Interviewer: The target is a helix-turn-helix domain-containing protein from Actinomycetes.

Target sequence: MAPADTPGDRAASVSNATSASQFLTVAEVASLMRVSKMTVYRLVHNGELPAVRVGRSFRVHAKAVHDYLETSYFDAG

Starting minibinder: SNPSVEEYKEMHKILMKNMKKFKKETGIKTDDPDKLADLFIKWFLKNNPEIAEEYPGQTEFFASLLAIPEDEEDEEFWKKWANQ

Computed backbone of the complex, before any changes:
């Protein structure tokens, strides 16, 4: 049967691990959270959303976004 | 290299002052924070070409500073912000 080790599967797995699985841009975070980018910057400023600076931009670990959403979603609902 | 704490504080003050001027001069009437920030940043850079030259294509830099409250004067906040 077709194994998971095909070159296309490995390239996709590495690409996901290097590009999407650890850090997101503010625009990506805003889309995931369904809020404005300005709201995301405010959350970073308030310390409510952990972020790291890369030059003059910010990156947010995907886990931090999910953790924030789980807490905020349950609190709101 | 990253701007110093004092450069961040000074640019923030400049942006807040200019945001008030922008709203007065243009009469912008939008509730969308991203649209407001984008329109302001375009107007700001058009009116400050020396700053535009120093920060080419760095709209995220300005947007991040716009999110900081106008009255933020806590030195410990600015140190943490500059070193993030």
């Amino acid at each position: 049967m077709a194994p998971a080790d095909t070159p296309g599967d490995r390239a996709a797995s590495v690409s996901n691990a290097t590009s999407a699985s650890q850090f997101l841009t503010v625009a990506e975070v805003a889309s995931l959270m369904r809020v404005s980018k300005m709201t995301v910057y405010r959350l970073v400023h308030n310390g409510e959303l952990p972020a790291v600076r890369v030059g003059r931009s910010f990156r947010v670990h995907a886990k931090a976004v999910h953790d924030y959403l789980e807490t905020s979603y349950f609190d709101a609902g | 290299s990253n701007p110093s704490v004092e450069e961040y504080k000074e640019m923030h003050k400049i942006l807040m002052k200019n945001m008030k001027k922008f709203k007065k001069e243009t009469g912008i009437k939008t509730d969308d924070p991203d649209k407001l920030a984008d329109l302001f940043i375009k107007w700001f850079l058009k009116n400050n070409p020396e700053i535009a030259e120093e920060y080419p294509g760095q709209t995220e830099f300005f947007a991040s500073l716009l999110a900081i409250p106008e009255d933020e004067e806590d030195e410990e906040f600015w140190k943490k912000w500059a070193n993030q």

Designer: Every structure and every effect on binding here is a computed prediction, not a measurement.

Interviewer: The first trial makes two mutations in the binder's helix 3, F61V and A63F. What happens?

Designer: Predicted affinity is lower, so the start remains the incumbent. There, F61 lies against target R56 and A63 against target Y41. The variant has no reliable pose, and either removing one ring or adding the other could be responsible.

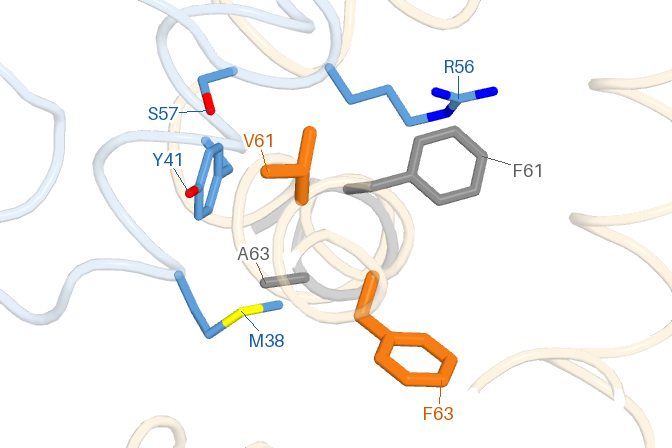
F61V and A63F overlaid on the earlier pose, with old side chains gray, new ones orange, and target M38, Y41, R56 and S57 blue. The close-ups each come from a single predicted structure, whose polar contacts are dashed; the description keeps to bonds found in a majority of the models.

Interviewer: What about P33L in helix 2 with A67Y in helix 3?

Designer: The modelled interaction gets weaker. In the incumbent, P33 rests on target M38 and A67 on target Y41. Larger side chains may crowd that target helix, though their placement is uncertain.

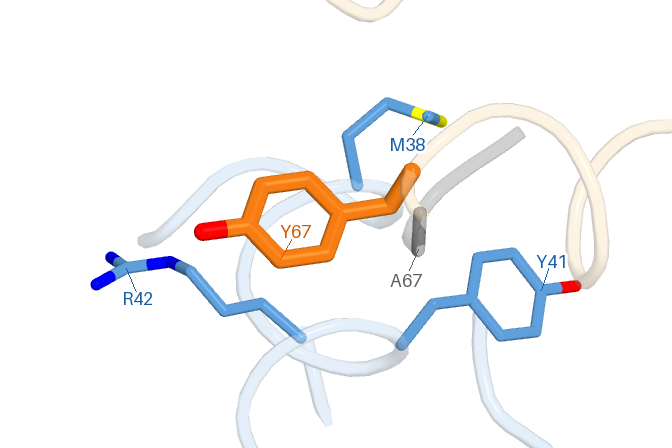
A67Y beside target M38, Y41 and R42.

Interviewer: And D34F, in helix 2?

Designer: Predicted affinity is far lower. Binder D34 sits against target S36 and K37 and hydrogen bonds to the backbone of K37 and M38. A carboxylate suits the exposed amides at the start of a helix. The variant cannot be placed reliably, plausibly because a phenyl ring cannot make those bonds.

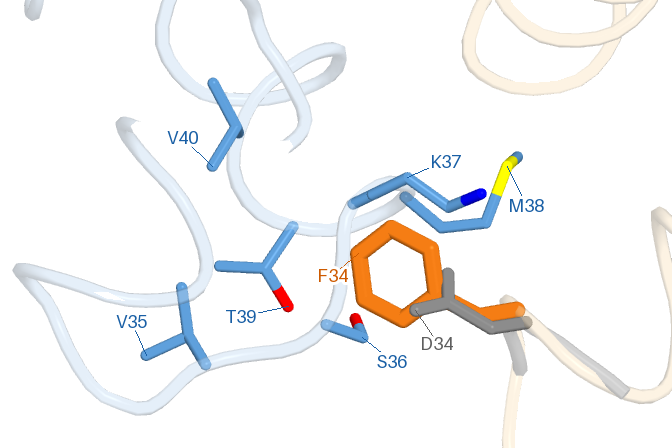
D34F overlaid on the earlier pose, near target S36, K37 and M38.

Interviewer: What does S1Q do at the binder's N-terminus?

Designer: It weakens the modelled interaction. S1 only grazes target R56, and the glutamine variant has no dependable pose. The contacts don't explain this loss.

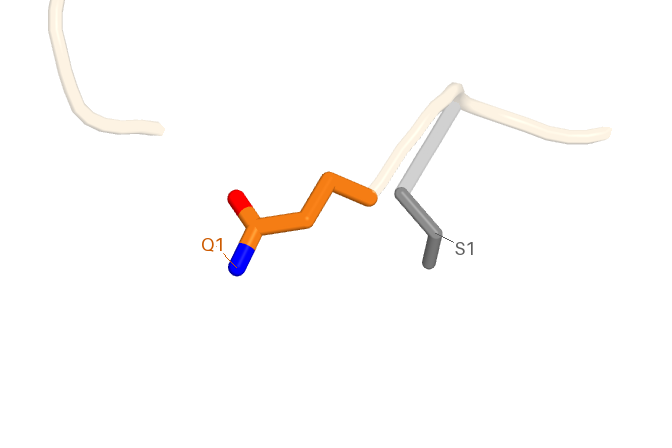
S1Q overlaid on the earlier pose.

Interviewer: How about P33D with W81F, in helices 2 and 4?

Designer: Predicted affinity is higher, and this becomes the incumbent. Binder D33 keeps proline's contact with target M38, adding a hydrogen bond to S36 and a salt bridge with R42. Binder F81 lies against target H45 and F58, as tryptophan does, and gains a backbone hydrogen bond to R53. The new polar contacts probably help, but neither mutation can take the credit alone.

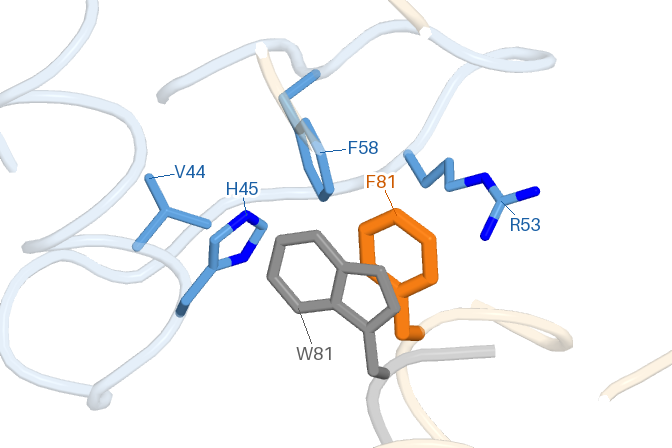
W81F among target V44, H45, R53 and F58.

Interviewer: On that background, what does A67L do in helix 3?

Designer: The modelled interaction gets much weaker. Binder A67 faces target Y41, and with leucine no trustworthy pose emerges. This suggests room for only a small side chain, consistent with the trial containing A67Y.

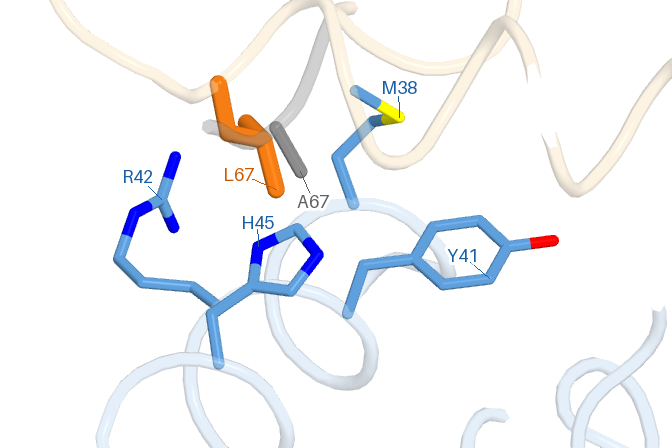
A67L beside target M38, Y41, R42 and H45.

Interviewer: What about D34P together with F61I?

Designer: Predicted affinity falls sharply, and the pose is uncertain. In the incumbent, F61 only brushes target R56, while D34 hydrogen bonds to the target backbone at K37 and M38. Proline cannot replace those bonds, so I suspect D34P, given D34F, although F61I may contribute.

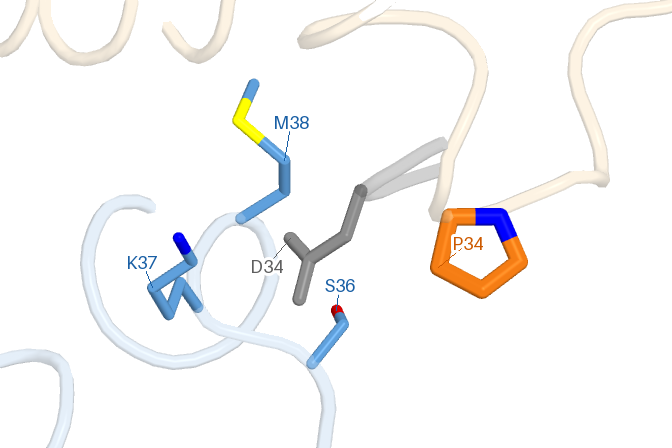
D34P overlaid on the earlier pose, near target S36, K37 and M38.

Interviewer: And A63E, in helix 3?

Designer: The modelled interaction gets stronger, so the mutation joins the incumbent. Alanine simply touches target Y41. Glutamate keeps that contact, hydrogen bonds to the tyrosine and forms a salt bridge with target K37. Its reach and charge seem well matched to that hydroxyl and amine.

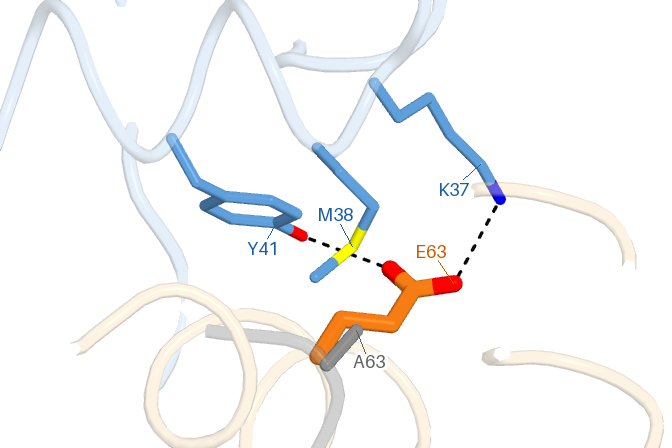
A63E with target K37, M38 and Y41.

Interviewer: In the same helix, what comes of S64L with A67I?

Designer: Much lower predicted affinity. Binder L64 still meets target Y41 and F58 but loses serine's backbone hydrogen bond to H45. Binder I67 extends beyond target Y41 to M38, R42 and H45. Elsewhere, binder E7 gains a salt bridge with target R56, and binder Q84 leaves target F58. The added contacts at 67 may reflect crowding more than fit.

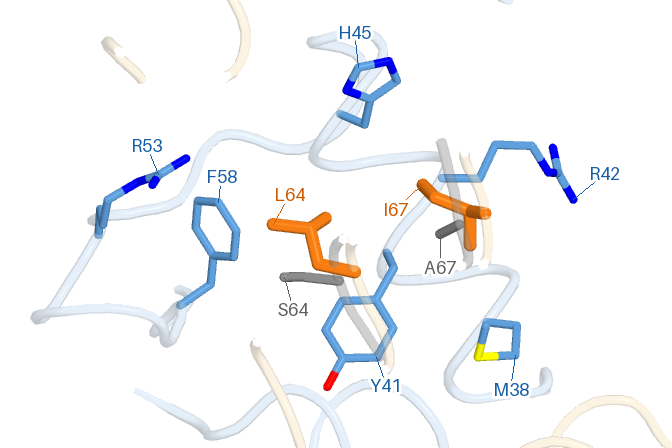
S64L and A67I with target M38, Y41, R42, H45 and F58.

Interviewer: What about Y8F, in helix 1?

Designer: Predicted affinity is about the same, and the incumbent stays. Its Y8 only skims target R53 and R56, and phenylalanine skims just R53. The hydroxyl appears to contribute little here.

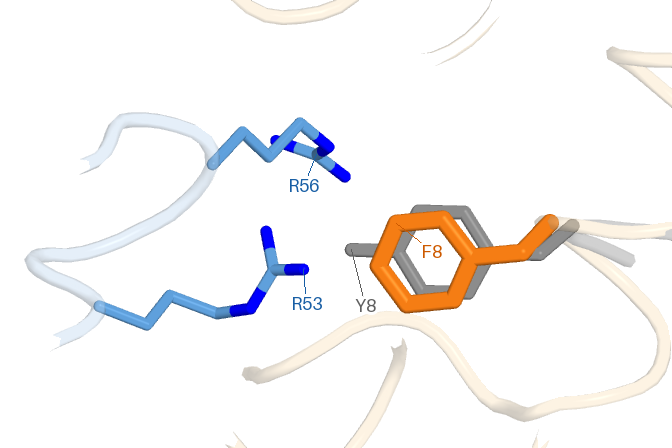
Y8F near target R53 and R56.

Interviewer: How do L66E and I68R fare, in helix 3 and the following loop?

Designer: The modelled interaction is far weaker. In the incumbent, L66 lightly touches target M38 and I68 rests on target H45. The variant adopts a different pose, where both new residues make backbone hydrogen bonds to target R34. Binder R68 also meets target Y73, but sits near R34's like charge. Replacing two hydrophobic side chains with charged ones may undermine the original arrangement.

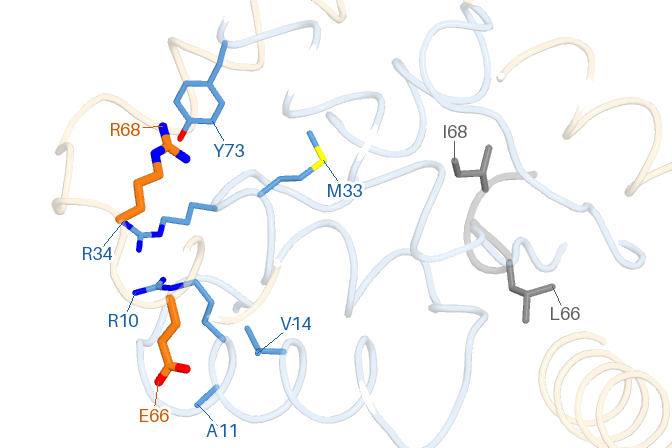
L66E and I68R near target M33, R34 and Y73, with the old binder overlaid on the new pose.

Interviewer: And P3Y, in the N-terminal loop?

Designer: The modelled interaction is essentially unchanged, so proline stays. Both residues lie against target R56, and tyrosine adds a hydrogen bond to it. That bond may do little more than replace one with water.

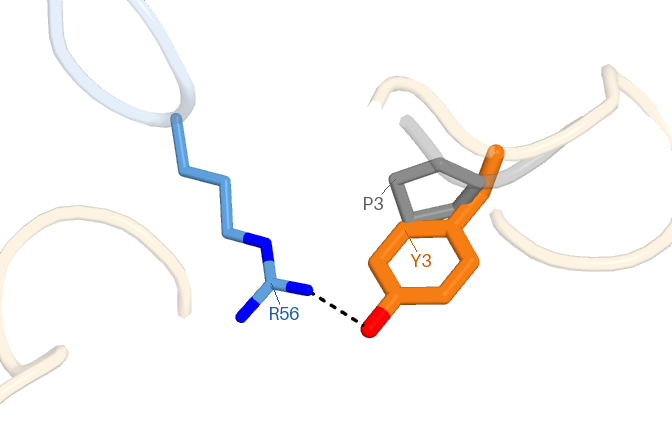
P3Y beside target R56.

Interviewer: What does S64N do in helix 3?

Designer: It lowers predicted affinity. Asparagine keeps the contacts with target Y41 and F58 and makes its own hydrogen bond to H45 in place of the backbone one. Binder A82 also gains a backbone hydrogen bond to target R53. The contacts don't explain the loss, though a tight space would fit both this and the trial containing S64L.

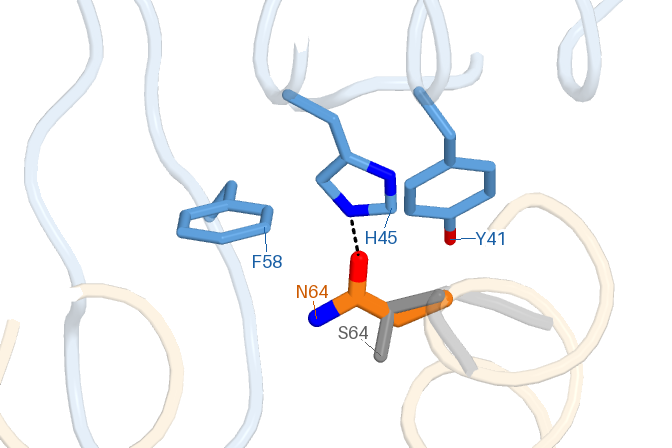
S64N with target Y41, H45 and F58.

Interviewer: What about Y55D, in the loop before helix 3, with F61Y?

Designer: Predicted affinity is higher, making this the incumbent. Binder position 55 trades packing against target R56 for a salt bridge with it, while Y61 keeps a ring against that arginine. Binder E53 gains a salt bridge to it too, as binder P3 and Q58 lose contact. Charge pairing is a plausible cause, but the two mutations are not tested separately.

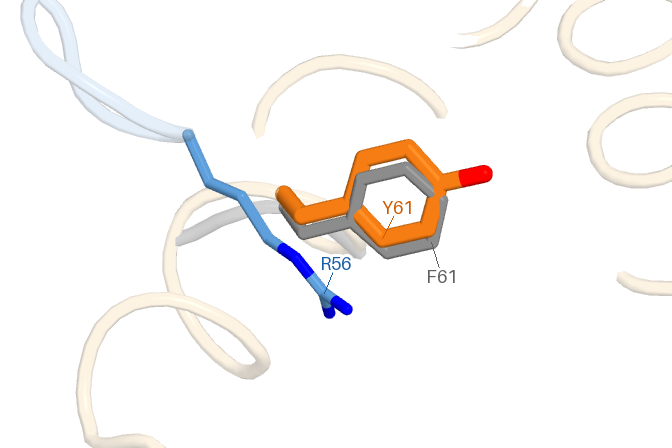
F61Y beside target R56.

Interviewer: And F81Q in helix 4, with Q84D at the C-terminus?

Designer: The modelled interaction weakens greatly, with no reliable pose. In the incumbent, F81 rests on target H45 and makes a backbone hydrogen bond to R53, while Q84 lies against target F58. Losing the ring could hurt, as could placing a charge beside the target's phenylalanine.

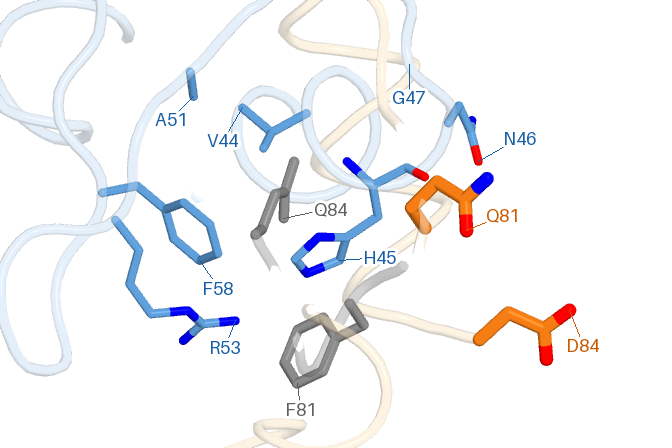
F81Q and Q84D overlaid on the earlier pose, near target H45, R53 and F58.

Interviewer: What happens with F81Y?

Designer: Predicted affinity holds about level, and the incumbent keeps phenylalanine. Tyrosine preserves the contact with target H45 and the backbone hydrogen bond to R53, adding packing against R53 and F58. Either ring seems to serve.

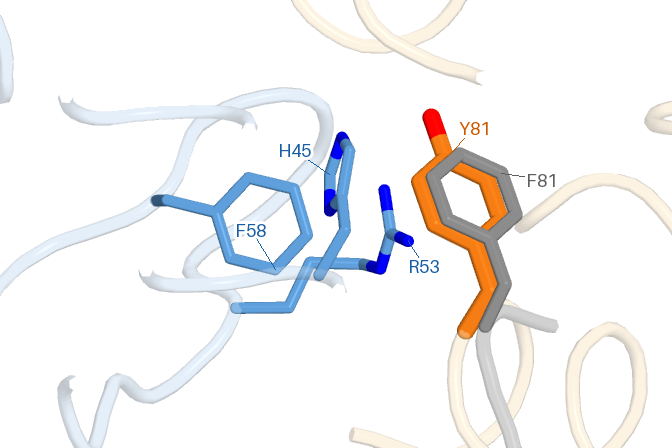
F81Y with target H45, R53 and F58.

Interviewer: Which design ranks best overall?

Designer: The one carrying P33D, Y55D, F61Y, A63E and W81F. Its predicted affinity is far higher than the start's, and its interface is modelled with confidence.

Final sequence: SNPSVEEYKEMHKILMKNMKKFKKETGIKTDDDDKLADLFIKWFLKNNPEIAEEDPGQTEYFESLLAIPEDEEDEEFWKKFANQ

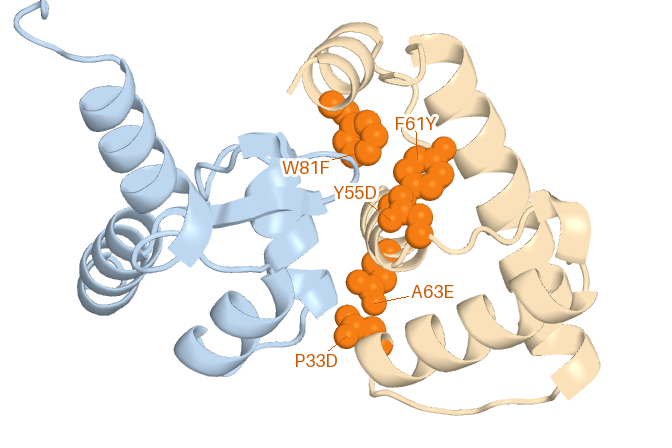
The final complex, with the target pale blue, the binder pale orange and side chains that differ from the start as orange spheres.

Interviewer: So what does this target want from a binder?

Designer: The predictions favor acidic side chains placed at specific partners. The clearest cases are binder D34, at the target backbone of K37 and M38, and binder E63, at target K37 and Y41. Binder D33 near target R42 and binder D55 near target R56 fit the pattern, though both come from paired mutations.

They also favor small residues at binder positions 64 and 67, against target Y41. Less certainly, they favor aromatic rings at 61, against target R56, and at 81, against target H45. They disfavor replacing binder D34 with a nonpolar residue, enlarging 64 or 67, and putting charges at 66 and 68 together.